# Side-chain changes in an antibody Fv designed against a Blastomonas DUF4177 protein

The site on this DUF4177 domain-containing protein from Blastomonas posed a problem of mixed chemistry. Aromatic and aliphatic side chains in a loop and its flanking strands lay beside histidines, an asparagine and a glutamate. A binder had to cover the nonpolar surface while providing partners for polar groups that would otherwise hydrogen-bond to water.

Target sequence: MRIPDSRPYPVNATRGDYAVQWEYKLVTETLNADQLNEFGADGWELVMVVSPAHYVFHYFFKRGLRD

Starting Fv: VH: EVKLVESGGGLGQPGGSLRLSCATSGFTFEDHTMNWARQPPGKALEWLGFIFPKTIGETTEYSASVKGRFTISRDNSQGILYLQMNTLRAEDSATYYCARVARGAMAYWGQGTSVTVSS VL: DVLMTQTPLSLPVSLGDQASISCRFSQSILSPFGENYVEWYLQKSGQSPKLLIYKASNRFSGVPDRFSGSGSGTDFTLKISRVEAEDLGVYYCFQIFLSDPTFGGGTKLEIK

Modelled complex:
Amino acid sequence: MRIPDSRPYPVNATRGDYAVQWEYKLVTETLNADQLNEFGADGWELVMVVSPAHYVFHYFFKRGLRD
Amino acid sequence: EVKLVESGGGLGQPGGSLRLSCATSGFTFEDHTMNWARQPPGKALEWLGFIFPKTIGETTEYSASVKGRFTISRDNSQGILYLQMNTLRAEDSATYYCARVARGAMAYWGQGTSVTVSS
Amino acid sequence: DVLMTQTPLSLPVSLGDQASISCRFSQSILSPFGENYVEWYLQKSGQSPKLLIYKASNRFSGVPDRFSGSGSGTDFTLKISRVEAEDLGVYYCFQIFLSDPTFGGGTKLEIK
Repeated sequence: MRIPDSRPYPVNATRGDYAVQWEYKLVTETLNADQLNEFGADGWELVMVVSPAHYVFHYFFKRGLRD
Repeated sequence: EVKLVESGGGLGQPGGSLRLSCATSGFTFEDHTMNWARQPPGKALEWLGFIFPKTIGETTEYSASVKGRFTISRDNSQGILYLQMNTLRAEDSATYYCARVARGAMAYWGQGTSVTVSS
Repeated sequence: DVLMTQTPLSLPVSLGDQASISCRFSQSILSPFGENYVEWYLQKSGQSPKLLIYKASNRFSGVPDRFSGSGSGTDFTLKISRVEAEDLGVYYCFQIFLSDPTFGGGTKLEIK
């Protein structure tokens, strides 16, 4: 991965960043507001809600992975 | 314990109106989708409509057979589901059930209330 | 509209028999997420319906394991491995995926 750097400046900065890695969770039960807020307090971001059938809901959450 | 009790059934006249109630207890009523269904004497069950919980805006859906004549509403403070039946017809004669959704299905049902529309 | 056919209309059995009830659809009811939103209900004489199976194959709480649901797409089956007297009544399939939610016509499970 590491290659010689041909740039002519005095500081060599190591760039280790890339896109944040995510973990995902699917919830297939209908959630009320308190339940949504509980997921939020645990660091989950609601990405999408879909309804695959009448009065059935699927909630897609993501959360950043921790080192 | 989840309990659902329908009431308000009885004798109606063609073109008239009736309002059915479904009294609930044992759960947080406002958080649940509620359904109405009916069963004419000796016939199969028929779905009529549902109303979403408070957090999903309490919007309603109706079967084509009753759309425009029946209205589903809910009183979340009292835990009561309603079915307003207008422009009654003889074919509306049935036992009417309310049901609560759990796991995406009608998991809890009341005992039913009988409606007879005279011909 | 989707045609929904429940067979048989009447199913005479002896206690202890296996029973099989079919529900068929003119269109697939398999969701994009691989779920089949078909339910099975039992209505005993003079009683309200009771949920047995949801999402084609999941037994609801308290339902005996002699009840099983199977199928995918257009063809669904409810099986009772050993019929008991408390199982007698009318069985309904129900779908919530397409069009208006719809009950099947019912199958009366009765003693020969």

All structures and binding outcomes were computed rather than measured, with each variant assessed from its predicted interface. Residues were numbered sequentially along each chain, and each round was compared with the parent sequence, the best design up to that point.

Round 1. Glutamine in place of heavy-chain Phe50, leucine in place of light-chain Ser31 and tryptophan in place of light-chain Phe33 ranked lower than the starting design. Phe50 had rested against target His54 and Tyr55, and Phe33 against target Val50, Pro52, His58 and Phe60, while Ser31 only grazed Pro52. The variant could not be placed reliably, so disruption of these aromatic contacts was only a possible explanation.

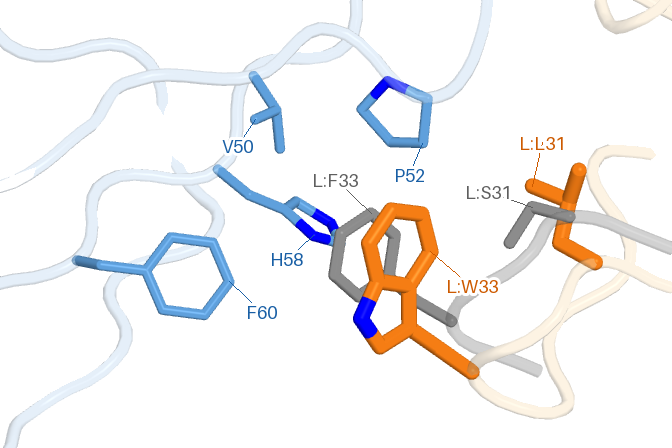
Tryptophan in place of light-chain Phe33 and leucine in place of light-chain Ser31, with old side chains gray, new ones orange, and target Val50, Pro52, His58 and Phe60 blue. The close-ups each come from a single predicted structure, whose polar contacts are dashed; the description keeps to bonds found in a majority of the models.

Round 2. Glutamine in place of heavy-chain Asn35, isoleucine in place of heavy-chain Phe52 and aspartate in place of light-chain Tyr37 were disfavored by the calculation. In the parent sequence, Asn35 brushed target Tyr55, Phe52 met target Tyr55 and Phe57, and Tyr37 covered target Pro52, Ala53 and Val56. No dependable pose emerged. Removing the rings and setting a charge beside nonpolar residues may both have contributed.

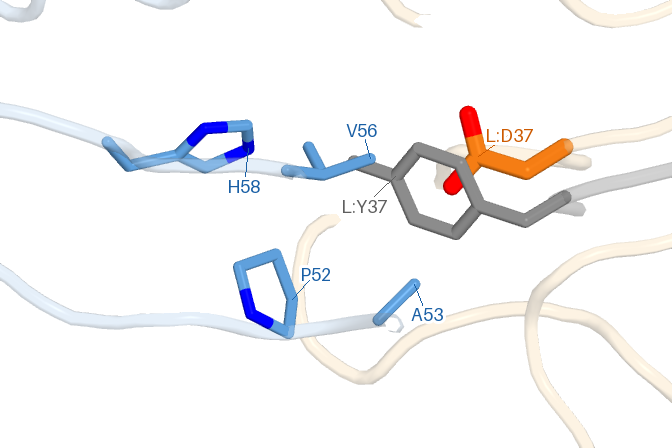
Aspartate in place of light-chain Tyr37, with target Pro52, Ala53, Val56 and His58.

Round 3. Asparagine in place of heavy-chain Asp31, tyrosine in place of heavy-chain Phe52 and arginine in place of light-chain Ile96 were predicted to diminish binding greatly. Besides the aromatic packing of Phe52, the parent sequence had a hydrogen bond from Asp31 to target Asn32. Ile96 lay against target Ala53 and Tyr55, its backbone bonded to that of target His54. A long, charged arginine may have fitted poorly there, but the pose was uncertain and no change was isolated.

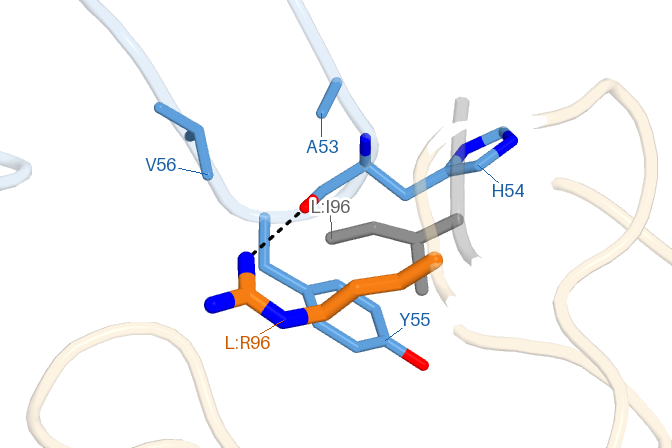
Arginine in place of light-chain Ile96, with target Ala53, His54, Tyr55 and Val56.

Round 4. A variant with phenylalanine in place of heavy-chain Val101, tryptophan in place of heavy-chain Met106 and leucine in place of light-chain Phe33 ranked far lower. Val101 had contacted target Tyr55, which Met106 only skimmed. Enlarging both may have crowded that tyrosine, and leucine may have covered less surface than Phe33, although no trustworthy complex was available to show either effect.

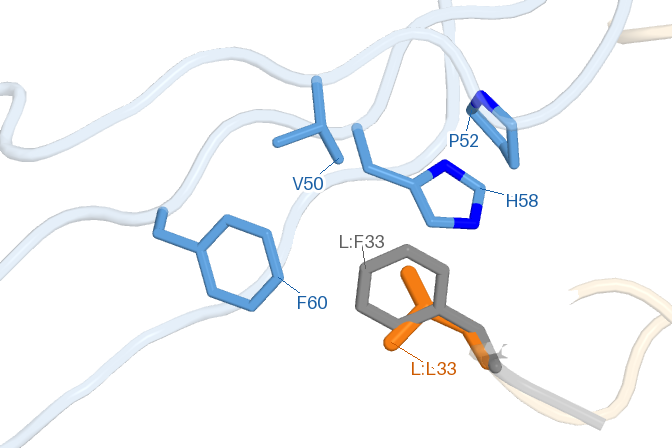
Leucine in place of light-chain Phe33, overlaid on the parent pose, with target Val50, Pro52, His58 and Phe60.

Round 5. Histidine in place of heavy-chain Asp31, tyrosine in place of heavy-chain Val101 and valine in place of light-chain Tyr37 were strongly disfavored, and the binding geometry was unresolved. Plausible costs included a disturbed hydrogen bond to target Asn32, excess bulk beside target Tyr55 and reduced reach toward target Pro52, Ala53 and Val56.

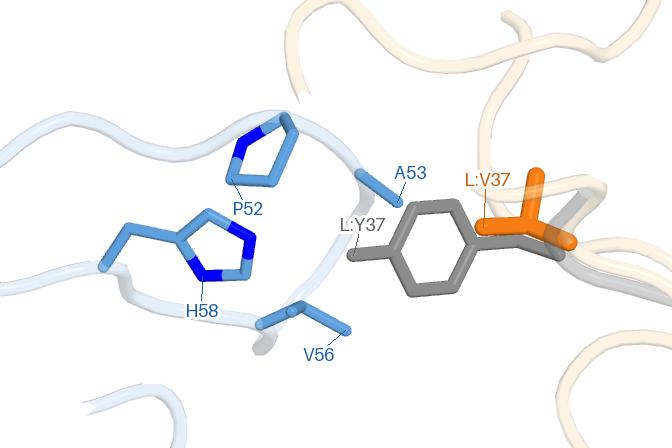
Valine in place of light-chain Tyr37, overlaid on the parent pose, with target Pro52, Ala53, Val56 and His58.

Round 6. Leucine in place of light-chain Pro101 was predicted to boost binding and entered the parent sequence. Proline at this CDR-L3 position had contacted target His54, whereas leucine reached target Tyr55 as well. Because the change was made alone, the gain belonged to it, probably through fuller nonpolar packing against the neighboring rings.

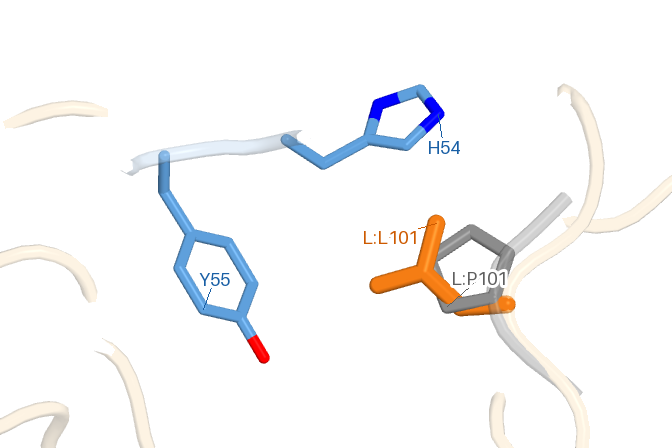
Leucine in place of light-chain Pro101, with target His54 and Tyr55.

Round 7. Phenylalanine in place of heavy-chain Asn35, valine in place of heavy-chain Gly104 and histidine in place of light-chain Ile96 were together predicted to be neutral and were not retained. Phe35 and Val104 turned marginal contacts into packing on target Tyr55 and Val56, respectively. His96 kept the backbone pairing with target His54 and added a hydrogen bond to that backbone, but no longer packed against target Ala53 or His54. Heavy-chain Glu61 also gained a bond to His54. These gains were apparently offset in the light chain, where Glu35 lost its bond to target His58, Tyr37 its contact with target Pro52, and Leu101 its contact with target Tyr55.

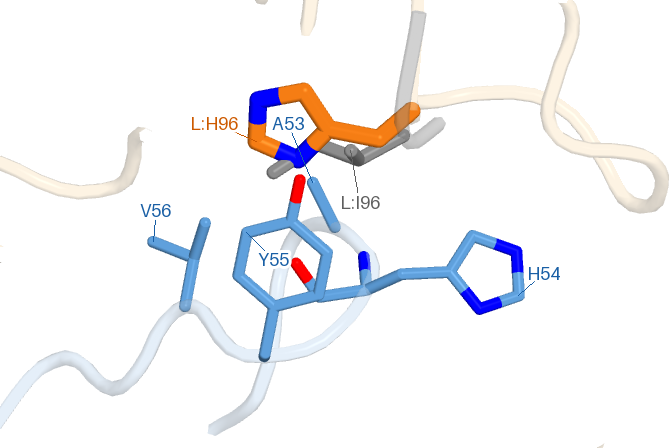
Histidine in place of light-chain Ile96, with target Ala53, His54, Tyr55 and Val56.

Round 8. With phenylalanine in place of light-chain Leu101, the design ranked far lower. Leucine had fitted against target His54 and Tyr55, but the variant gave no reliable pose. Together with round 6, this suggested a space that suited a flexible aliphatic side chain better than either compact proline or a large, rigid ring.

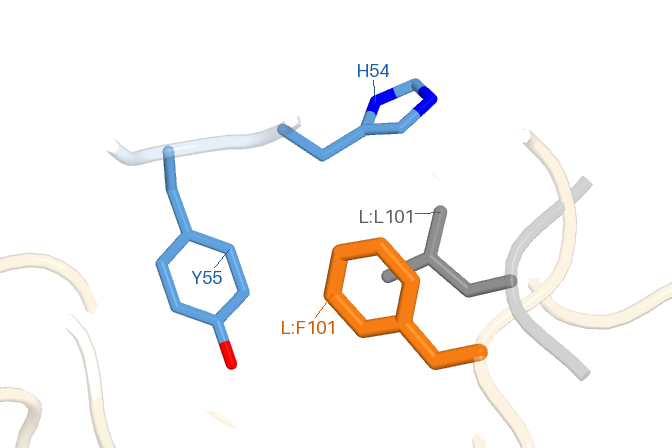
Phenylalanine in place of light-chain Leu101, with target His54 and Tyr55.

Round 9. Three light-chain changes, histidine in place of Phe97, methionine in place of Leu98 and leucine in place of Ser99, were predicted to be highly deleterious. In the parent sequence, Phe97 lightly touched target Pro52, Ala53 and His54, while the backbones of Leu98 and Ser99 hydrogen-bonded to His54. Side chains influence loop shape, so the changes may have displaced those backbone groups, though the model was too uncertain to tell.

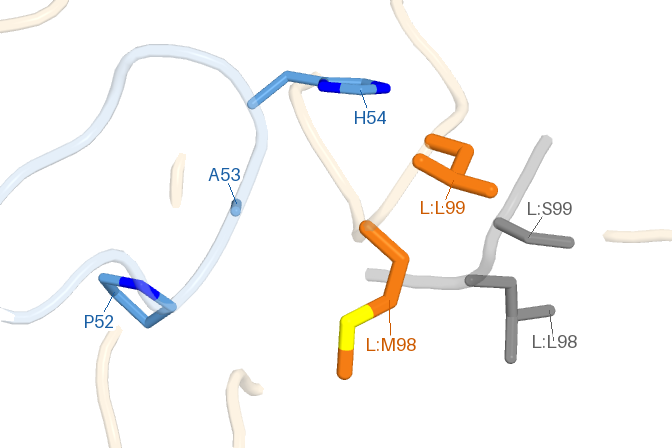
Methionine in place of light-chain Leu98 and leucine in place of light-chain Ser99, with target Pro52, Ala53 and His54.

Round 10. The heavy-chain combination of tyrosine in place of Phe52, leucine in place of Pro53 and valine in place of Thr55 ranked higher and was carried forward. Tyr52 preserved the packing on target Tyr55 and Phe57 and added a hydrogen bond to the Tyr55 backbone. Leu53 reached target Thr30, where proline had made no consistent contact, and Val55 extended its contact from target Asn32 to include Ala33. Broader coverage by CDR-H2 probably helped, but individual contributions could not be separated.

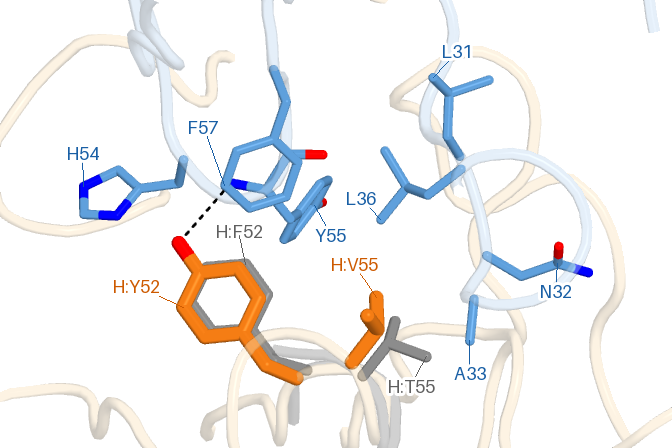
Tyrosine in place of heavy-chain Phe52 and valine in place of heavy-chain Thr55, with target Leu31, Asn32, Ala33, Leu36, His54, Tyr55 and Phe57.

Round 11. Alanine in place of heavy-chain Val101 was predicted to diminish binding. Both side chains contacted target Tyr55 from CDR-H3, but alanine presumably buried less of the ring. Valine thus appeared well sized, although the evidence against larger residues came only from the combined changes of rounds 4 and 5.

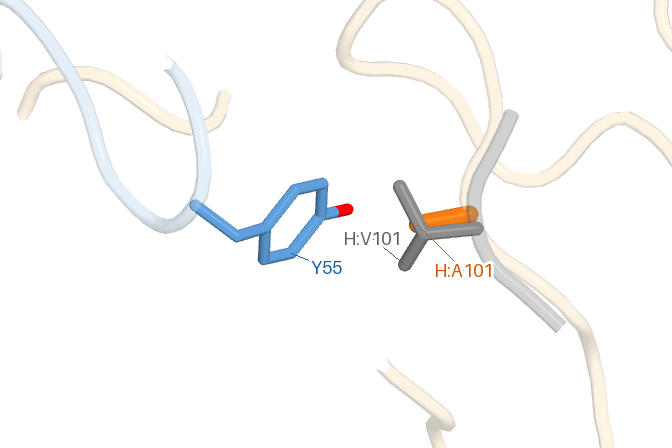
Alanine in place of heavy-chain Val101, with target Tyr55.

Round 12. Methionine in place of heavy-chain Ile56, leucine in place of light-chain Phe97 and aspartate in place of light-chain Ser99 ranked about level with the parent sequence, which was kept. Met56 maintained contact with target Phe57, and Leu97 settled against target Ala53. Asp99, however, lacked serine's backbone bond to target His54, and heavy-chain Tyr52 lost its bond to the target backbone. Gains and losses may have cancelled.

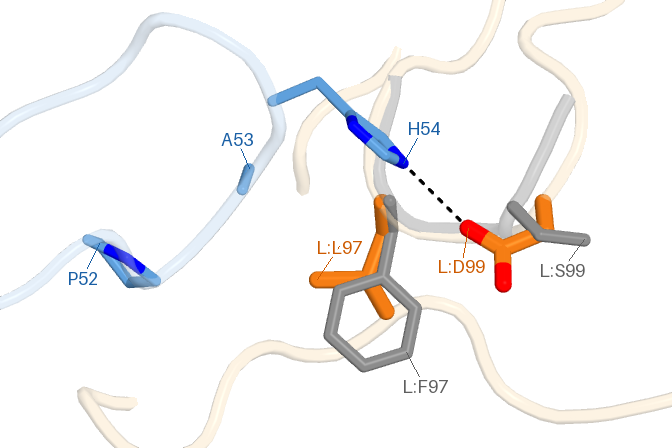
Leucine in place of light-chain Phe97 and aspartate in place of light-chain Ser99, with target Pro52, Ala53 and His54.

Round 13. Tyrosine in place of heavy-chain Asn35, leucine in place of heavy-chain Tyr52 and tyrosine in place of light-chain Phe33 were heavily disfavored by the calculation. Tyr35 gained packing and a hydrogen bond with target Tyr55. Leu52 still met target Tyr55 and Phe57 but had no hydroxyl for the backbone bond, and Tyr33 retained target Val50 and Pro52 while losing His58 and Phe60. Since the bond from Tyr52 had disappeared without a net penalty in round 12, the reduced light-chain packing or the added bulk at heavy-chain position 35 seemed likelier causes.

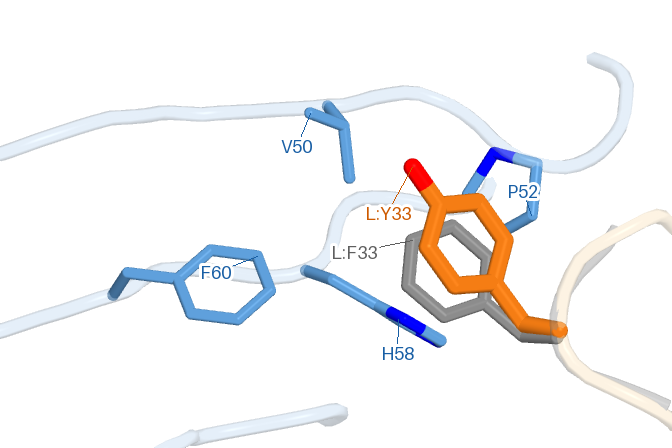
Tyrosine in place of light-chain Phe33, with target Val50, Pro52, His58 and Phe60.

Round 14. A light-chain variant with tryptophan in place of Phe94, phenylalanine in place of Ile96 and isoleucine in place of Phe97 ranked lower. Trp94 remained at the fringe of target Tyr55, and Ile97 contacted target Ala53. Phe96 kept its backbone pairing and added packing on target His54 and Val56. Yet heavy-chain Tyr52 and light-chain Ser99 lost their hydrogen bonds to the target, and light-chain Leu101 no longer packed against Tyr55. The added bulk may have made contacts at the expense of its neighbors.

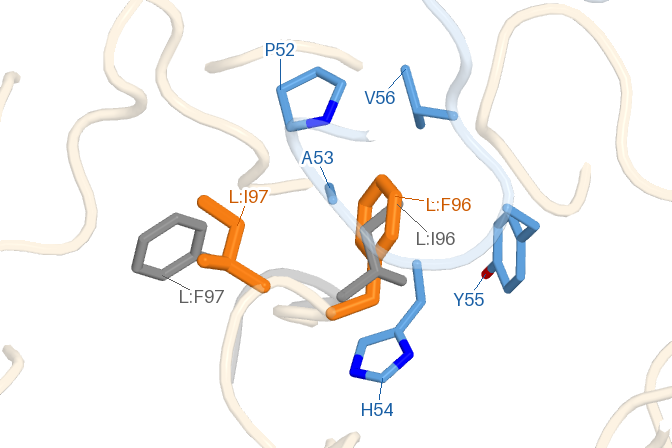
Phenylalanine in place of light-chain Ile96 and isoleucine in place of light-chain Phe97, with target Pro52, Ala53, His54, Tyr55 and Val56.

Round 15. Tyrosine in place of heavy-chain Phe50, methionine in place of heavy-chain Ile56 and leucine in place of light-chain Phe97 were predicted to be beneficial and were adopted. Tyr50 kept the ring contacts with target His54 and Tyr55 and added a hydrogen bond to His54. Met56 stayed against target Phe57, Leu97 remained peripheral, and heavy-chain Tyr52 lost its bond to the target backbone. Met56 and Leu97 had appeared in neutral round 12, which pointed to the Tyr50 hydroxyl as the source of the gain, although Asp99 in that round confounded the comparison.

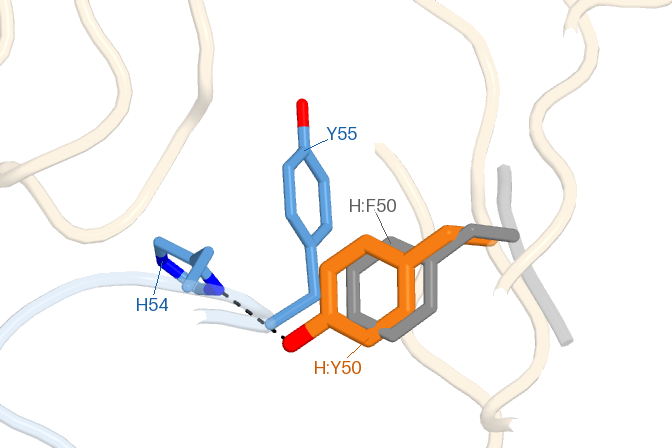
Tyrosine in place of heavy-chain Phe50, with target His54 and Tyr55.

The round 15 design was the best overall, ranking far higher than the start and having a confidently predicted interface. It carried heavy-chain Tyr50, Tyr52, Leu53, Val55 and Met56, and light-chain Leu97 and Leu101.

Final Fv: VH: EVKLVESGGGLGQPGGSLRLSCATSGFTFEDHTMNWARQPPGKALEWLGYIYLKVMGETTEYSASVKGRFTISRDNSQGILYLQMNTLRAEDSATYYCARVARGAMAYWGQGTSVTVSS VL: DVLMTQTPLSLPVSLGDQASISCRFSQSILSPFGENYVEWYLQKSGQSPKLLIYKASNRFSGVPDRFSGSGSGTDFTLKISRVEAEDLGVYYCFQILLSDLTFGGGTKLEIK

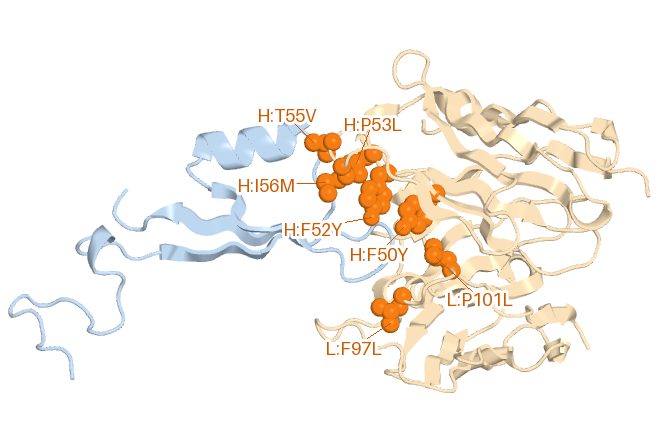
The whole final complex, with the target pale blue, the binder pale orange and side chains that differ from the start as orange spheres.

The predictions favored a binder that enclosed target His54 and Tyr55 with closely sized side chains. These were tyrosines at heavy-chain positions 50 and 52, the former hydrogen-bonded to His54, and branched aliphatic residues at heavy-chain 101 and light-chain 96 and 101, supported by CDR-L3 backbone bonds to His54. Around this center, light-chain Phe33 and Tyr37 supplied aromatic cover near target Pro52, and nonpolar heavy-chain residues at 53, 55 and 56 reached target Thr30, Ala33 and Phe57. Heavy-chain Asp31, heavy-chain Arg103 and light-chain Glu35 provided polar partners for target Asn32, Glu29 and His58, respectively.

The clearest changes to avoid were phenylalanine at light-chain 101 and alanine at heavy-chain 101, each tested alone. The calculation also disfavored every combination that replaced light-chain Phe33 or Tyr37, put an aromatic ring at heavy-chain 101, or put arginine or phenylalanine at light-chain 96. It favored new contacts mainly when the existing packing was preserved.